# Tuning a nanobody against a bacterial superoxide dismutase

A histidine sits amid the helical face this nanobody is modelled against, with nonpolar side chains nearby and many charged ones around them. The target is a superoxide dismutase from Pseudomonadota.

Target sequence: MKTFVILTRRADGAAEHFKRLAKPEVLHVWQGFADGIVRAVHGLVAGPGAAFELESATFEEARDYIEALPYVRENLLHVQYCALKPFSDYEKLVSA

Starting nanobody: QVQLQESGGGLVQAGGSLRLSCAASGTTFTIIDDGWYRQAPGKEREFVAAIYLYDITLYADSVKGRFTISRDNAKNTVYLQMNSLKPEDTAVYYCAVVPRLSGSRGWYTYWGQGTQVTVSS

Co-folded model of the target and the binder:
Amino acid sequence: MKTFVILTRRADGAAEHFKRLAKPEVLHVWQGFADGIVRAVHGLVAGPGAAFELESATFEEARDYIEALPYVRENLLHVQYCALKPFSDYEKLVSA
Amino acid sequence: QVQLQESGGGLVQAGGSLRLSCAASGTTFTIIDDGWYRQAPGKEREFVAAIYLYDITLYADSVKGRFTISRDNAKNTVYLQMNSLKPEDTAVYYCAVVPRLSGSRGWYTYWGQGTQVTVSS
């Protein structure tokens, strides 16, 4: 299943904590690509943050991955999950 | 499942040393992230040290130069060597492990129950 995740920087997060954890965060993302759970990561244009495209067997696997991110573990980010299903409304065009 | 056994805590005088151990047991797995956190009374849990793939290590500024994290992959055990201990290091120390298990929950974070470290002046 596919899950989109939006991560935004918390206002109360200390800048030195972001700097200290930057390399571990990137290594965690790299491992996510190597394991196939991370399909894409992009930065947000509107402000500090990132968007993840995840692929996993269950939603819980996607959540487990995100919760293990150093920035998330240290409560530096707001996290919004969007679990996705196939767009099935096109079937309305063929039902009799 | 993964079970964590922490040991090595106790009471020590300022300037002393302790070595914490966190042994992970269960089926065969590869540990992805491994780290130590601590929580003093009335404070939030804080990061202490972590070790990642390729033995890349990271330390909180408050412990850098005094604490050393290491692991023995043959024993699935992570160690925290704590030298030059200060009263400010007094806390419950927790081991956190992200094992790469086959099947579900391969990225789940497992937490130890904690071991008390008390540093007297």

Nothing here comes from experiment: both structures and binding effects are computed. Numbering runs sequentially along each chain and follows no antibody scheme. Mutations are always in the nanobody, and each candidate is compared with its parent, the best design so far.

## 1. I32A+T109D

I32 in CDR1 grazes target Q31, and T109 in CDR3 grazes target A68 and R73. After I32A+T109D, the binder is predicted to hold the target more loosely than the parent does. No reliable pose emerges, and such light original contacts do little to explain the loss.

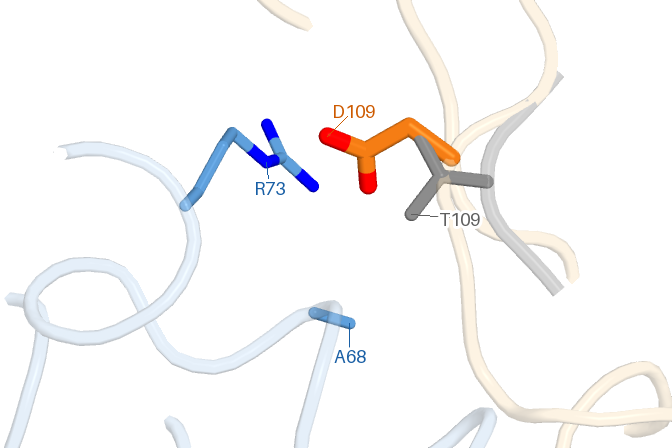
T109D on the parent's pose near target A68 and R73, with the old side chain gray, the new one orange and target residues blue. Dashes in these pictures mark polar contacts in a single prediction; some don't hold up in repeat predictions, and the text doesn't count them.

## 2. W107G+Y108S

In CDR3, W107 lies against target H28, Q31, D64 and Y65, and Y108 against D64. The W107G+Y108S variant is expected to bind less strongly. Its placement is uncertain. Removing both aromatic rings presumably strips away much of the loop's packing surface.

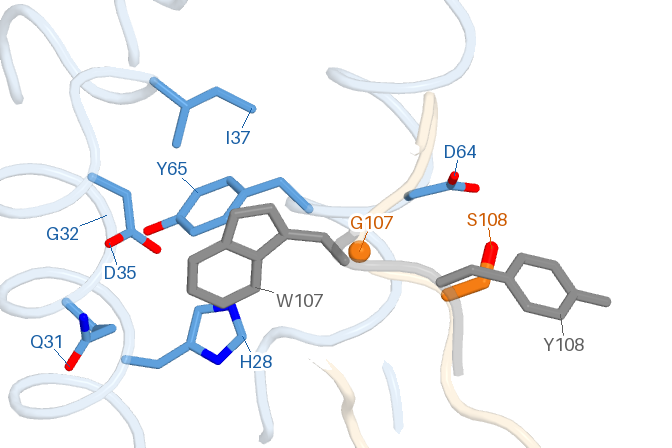
W107G+Y108S on the parent's pose, with target H28, Q31, D64 and Y65.

## 3. L58V+V98W

L58 in CDR2 rests on target L21, and V98 in CDR3 on target A68. Against the parent, L58V+V98W is predicted to make a better binder, so both mutations carry forward.

V58 now meets target R20, while W98 lies against target R73. Binder D33 gains packing and a salt bridge with R73, and framework Y37 hydrogen-bonds to target E74, although W107 and Y108 lose their packing on target D64. An indole suits arginine's flat, charged end and may contribute, but neither mutation is tested alone.

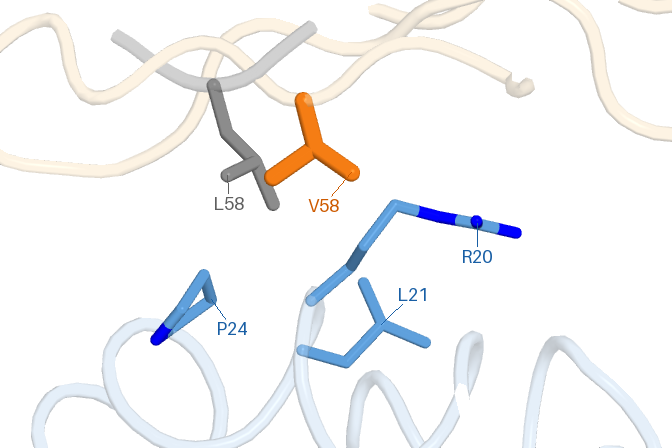
L58V with target R20, L21 and P24.

## 4. Y54N+R105D

Y54 in CDR2 covers target L27, and R105 in CDR3 hydrogen-bonds to the backbone of target D35. The computed binding call for Y54N+R105D is weakened relative to the parent.

N54 only brushes L27, and D105 sits close to the like charge of target E61. Lost hydrophobic cover and added repulsion plausibly outweigh new packing between binder D33 and target H28.

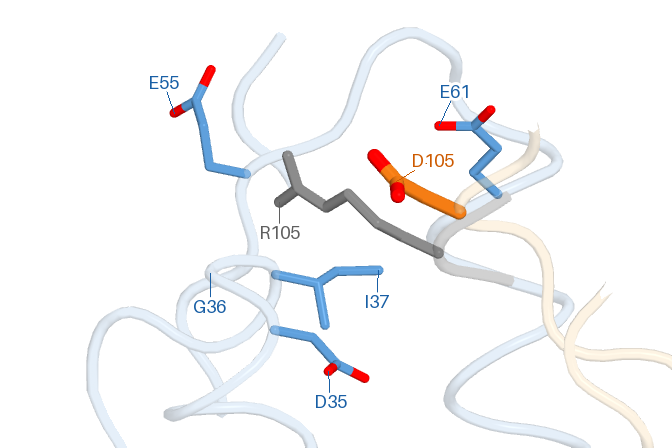
R105D with target D35, G36, I37, E55 and E61.

## 5. Y54T+I56P

Y54 rests on target L27, and nearby I56 on target K23 and P24. Y54T+I56P leaves the predicted hold far looser than the parent's. The model finds no convincing pose. Threonine offers the leucine less surface than tyrosine does, and proline may distort CDR2.

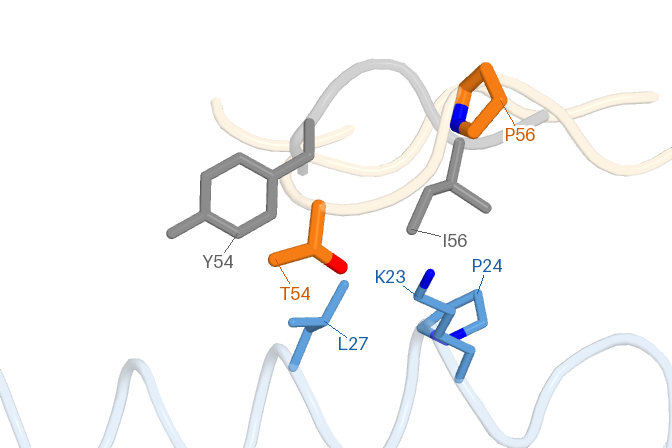
Y54T+I56P on the parent's pose, with target K23, P24 and L27.

## 6. D33T+Y52I

D33 in CDR1 hydrogen-bonds to target H28 and forms a salt bridge with R73. Y52 in CDR2 spans target L21, P24 and P70. After D33T+Y52I, the modelled binder grips far more loosely, with no dependable pose. Threonine cannot supply the charge, and isoleucine probably cannot cover the ring's footprint.

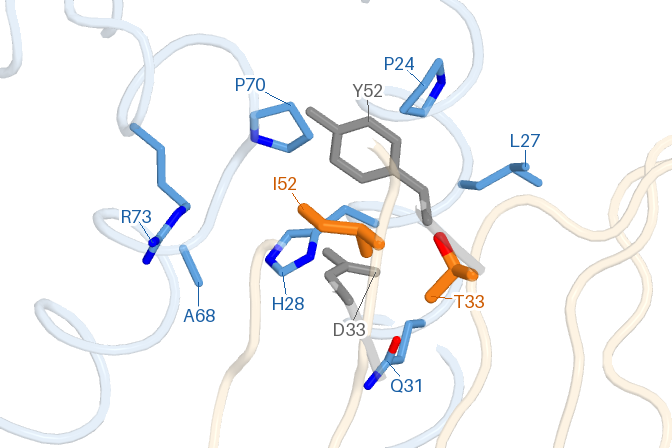
D33T+Y52I with target P24, H28, P70 and R73.

## 7. S104Y+Y108V

In CDR3, S104 has no consistent target contact, and Y108 just reaches target D64. The S104Y+Y108V variant is predicted to bind far more strongly and becomes the parent.

Y104 lies against target E61 and D64, hydrogen-bonding to D64 and the backbone of E60. The backbone of binder R105 also bonds to E61, while W107 loses target Y65. V108 still only grazes D64, so the likelier contributor is the tyrosine, which brings a ring and a hydrogen-bond donor to an acidic helix.

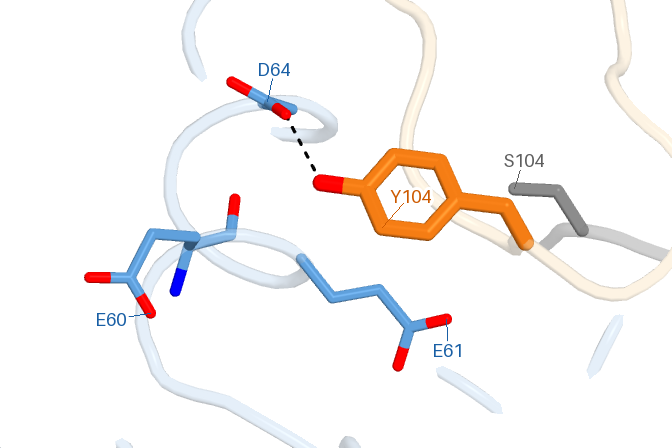
S104Y with target E60, E61 and D64.

## 8. V58Q+G106W

V58 sits against target R20 and L21, while G106 in CDR3 skims target E61, D64 and Y65. Against the parent, V58Q+G106W is predicted to make a far poorer binder. No clear pose results. Glutamine may suit the nonpolar contact badly, and tryptophan may not fit where glycine passes so near the helix.

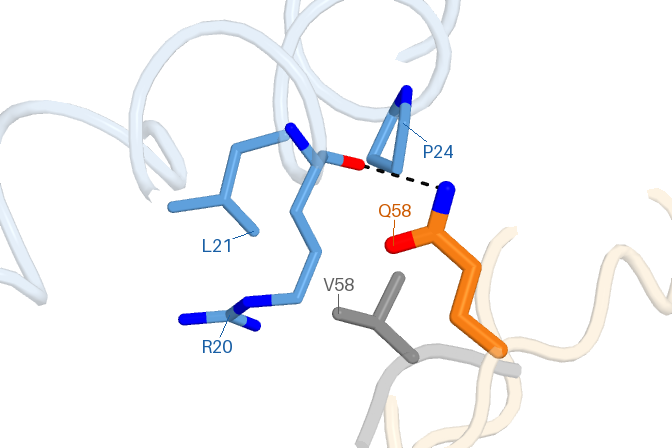
V58Q with target R20, L21 and P24.

## 9. V58K+Y104L

V58 contacts target R20 and L21. Y104 rests on target E61 and D64, with hydrogen bonds to D64 and the E60 backbone. For V58K+Y104L, the computed call is greatly weakened binding, and the pose is unresolved. Lysine could repel R20, and leucine has no hydroxyl to make those bonds.

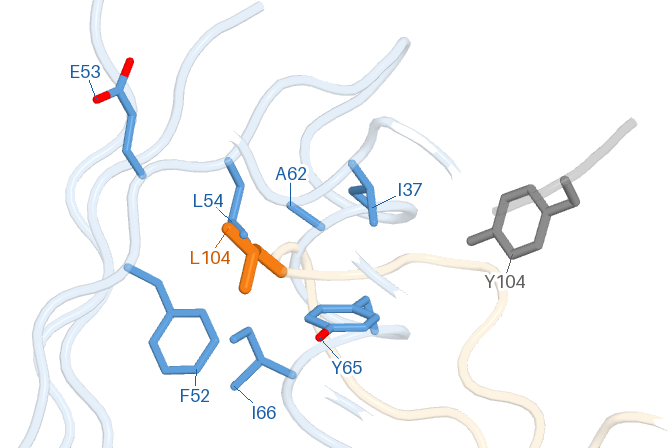
Y104L on the parent's pose, with target I37, A62 and Y65 among the residues drawn.

## 10. Y52L+R105Y

Y52 covers target L21, P24, H28 and P70. R105 lies along target I37 and E61, forming a salt bridge with E61 and hydrogen bonds to it and the G36 backbone. Y52L+R105Y leaves the modelled hold far looser, without a trustworthy pose. Losing the ring at 52, the positive charge at 105, or both could account for this.

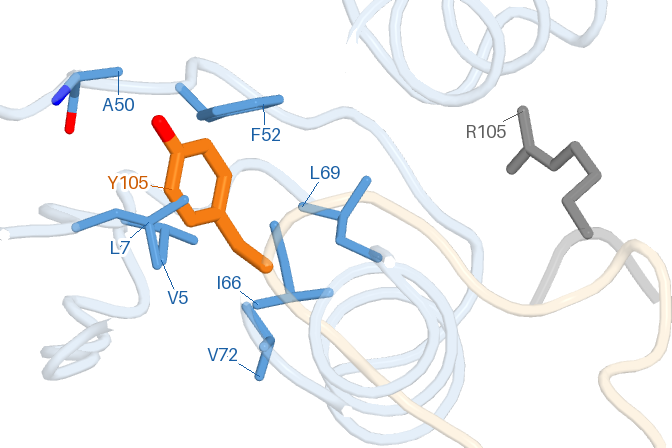
R105Y on the parent's pose, with target F52, I66 and L69 among the residues drawn.

## 11. D33E+I56L

D33 bonds to target H28 and both packs and pairs with R73, while I56 rests on target K23 and P24. After D33E+I56L, the binder is predicted to hold more tightly than the parent, and both mutations are kept.

E33 retains the hydrogen bond and salt bridge, but now packs against H28 instead of R73. L56 keeps the same partners. Elsewhere, binder W107 loses target Q31, and binder D61 approaches the like charge of target E16. Glutamate's extra reach may improve the fit, though the leucine could matter too.

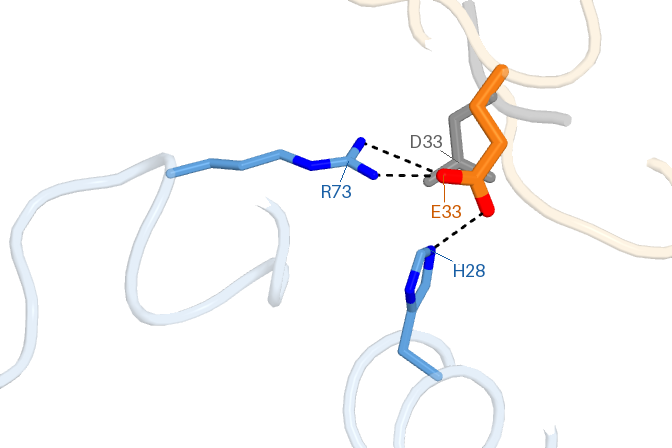
D33E with target H28 and R73.

## 12. L53P+V108T

L53 in CDR2 leans on target Q31, and V108 grazes target D64. The L53P+V108T variant is expected to bind far less strongly.

P53 only brushes target L27, while T108 still grazes D64. Binder W107 regains Q31, but E33, F47 and Y52 lose packing on target H28, H17 and L21, respectively. These scattered losses suggest that proline reshapes CDR2 and shifts the docking.

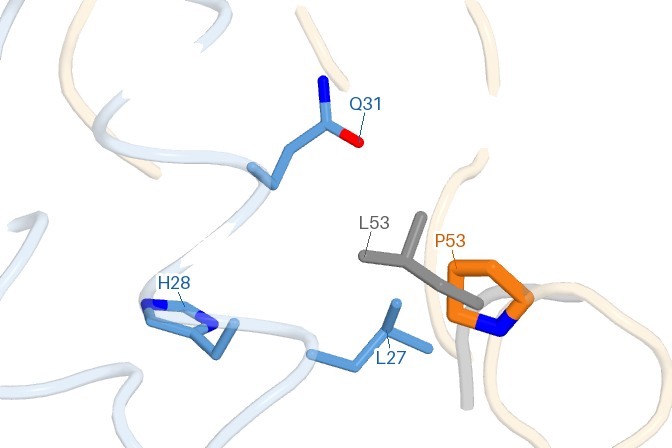
L53P with target L27, H28 and Q31.

## 13. W98M+Y104N

W98 lies against target R73, and Y104 against target E61 and D64, with a hydrogen bond to D64. Against the parent, W98M+Y104N is predicted to make a far poorer binder. The complex has no settled pose. Methionine lacks the flat face that suits arginine, and asparagine, although polar, probably lacks tyrosine's reach.

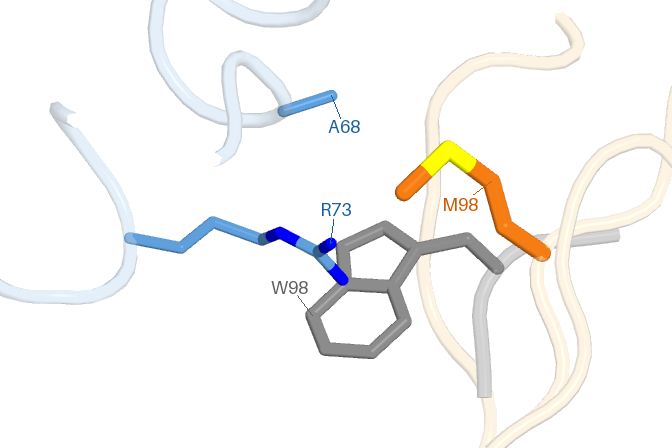
W98M with target A68 and R73.

## 14. L56I+G106P

L56 contacts target K23 and P24, and G106 skims target E61, D64 and Y65. The computed call for L56I+G106P is greatly weakened binding.

I56 keeps the same partners, but P106 has no lasting contact, and binder Y104 loses its packing and hydrogen bond on the acidic helix. New contacts from binder V58, W98 and R105 to target L21, A68 and D64, respectively, evidently fail to compensate. Proline may deny CDR3 a shape that glycine allows.

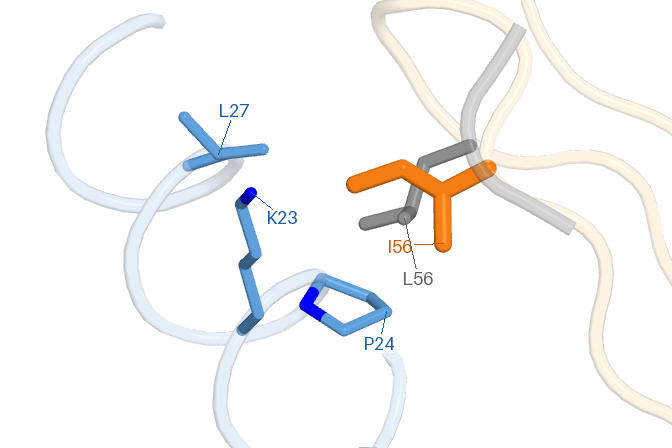
L56I with target K23, P24 and L27.

## 15. E33D+W98V

E33 engages target H28 and R73, and W98 rests on R73. E33D+W98V, which restores both starting residues, leaves the predicted hold far looser.

D33 preserves the glutamate's contacts, whereas V98 only grazes target A68 and R73. Binder Y52 and W107 gain packing, but F47 leaves target H17, and R105 loses packing on target D35 and E61 while nearing positively charged target R39. The missing indole seems the likelier cause, though it is not isolated.

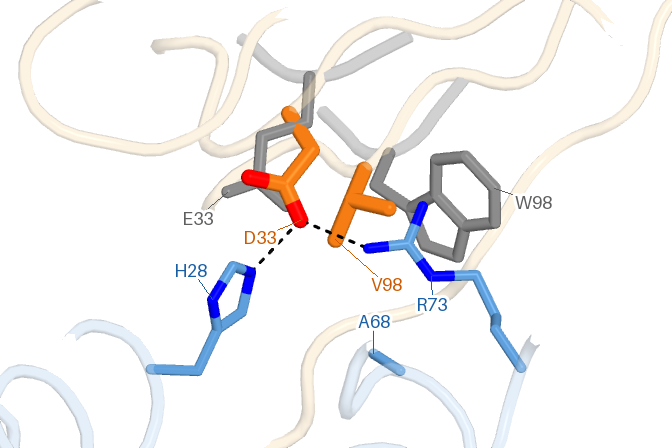
E33D+W98V with target H28, A68 and R73.

## 16. L53P+G106D

L53 touches target Q31, and G106 passes lightly over target E61, D64 and Y65. After L53P+G106D, the binder is predicted to hold far more loosely, and no firm pose is found. Proline may again disturb CDR2, while aspartate would bring both bulk and negative charge to a close, acidic spot.

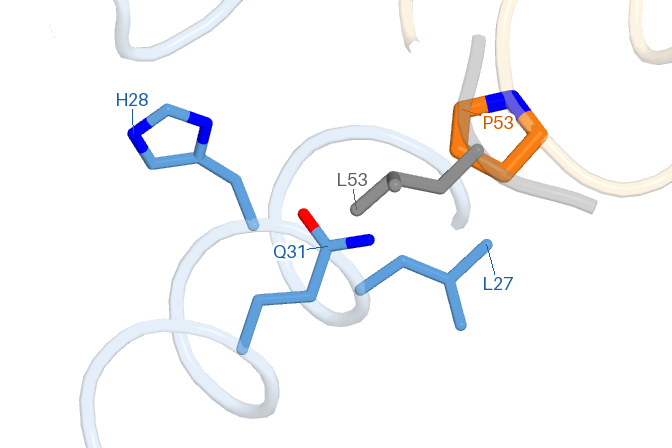
L53P with target L27, H28 and Q31.

## 17. Y54I+W107L

Y54 covers target L27, and W107 lies against target H28 and A68. The Y54I+W107L variant is expected to bind far less strongly, and its docking is uncertain. Both replacements are hydrophobic, which suggests that ring size and shape matter at one or both positions.

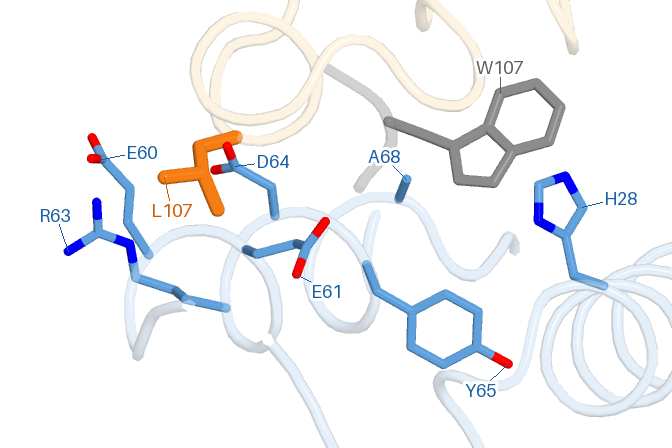
W107L on the parent's pose, with target H28, D64, Y65 and A68.

## What this target wants

The best design is candidate 11, carrying D33E+I56L+L58V+V98W+S104Y+Y108V. It has a confidently modelled interface and is predicted to bind far better than the start.

Final sequence: QVQLQESGGGLVQAGGSLRLSCAASGTTFTIIEDGWYRQAPGKEREFVAAIYLYDLTVYADSVKGRFTISRDNAKNTVYLQMNSLKPEDTAVYYCAVWPRLSGYRGWVTYWGQGTQVTVSS

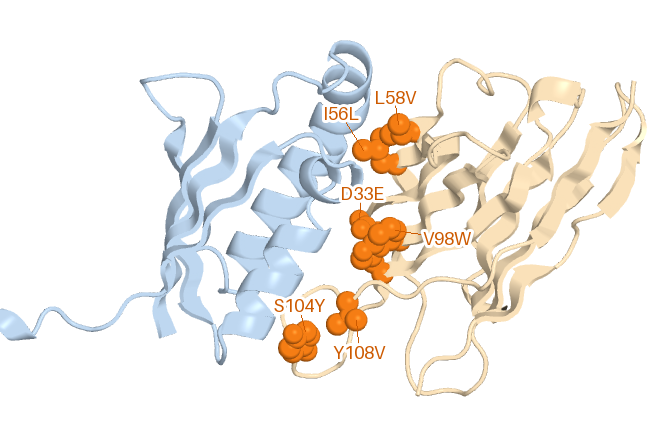
The final complex, with the target pale blue, the binder pale orange and side chains that differ from the start as orange spheres.

Because mutations come in pairs, preferences at single positions are inferences. Around target H28 and R73, the predictions favor an acid at binder position 33, glutamate in the best design, flanked by tryptophans at 98 and 107. Framework Y37 adds a hydrogen bond to target E74.

Along the target helix from R20 to Q31, they favor aromatic and aliphatic packing from CDR2: tyrosines at 52 and 54, leucines at 53 and 56, and a small nonpolar residue at 58. Framework F47 rests on target H17, and binder D61 pairs with R20 despite the nearby like charge of E16.

On the acidic side, they favor hydrogen-bond donors and positive charge in CDR3: Y104 against target E61 and D64, R105 pairing with E61, and R100 with target D35. Position 106 appears best left as glycine.

The changes to avoid, on these predictions, are shrinking the contacting aromatics, placing acids at 105 or 106, putting long polar side chains at 58, and introducing proline at 53, 56 or 106.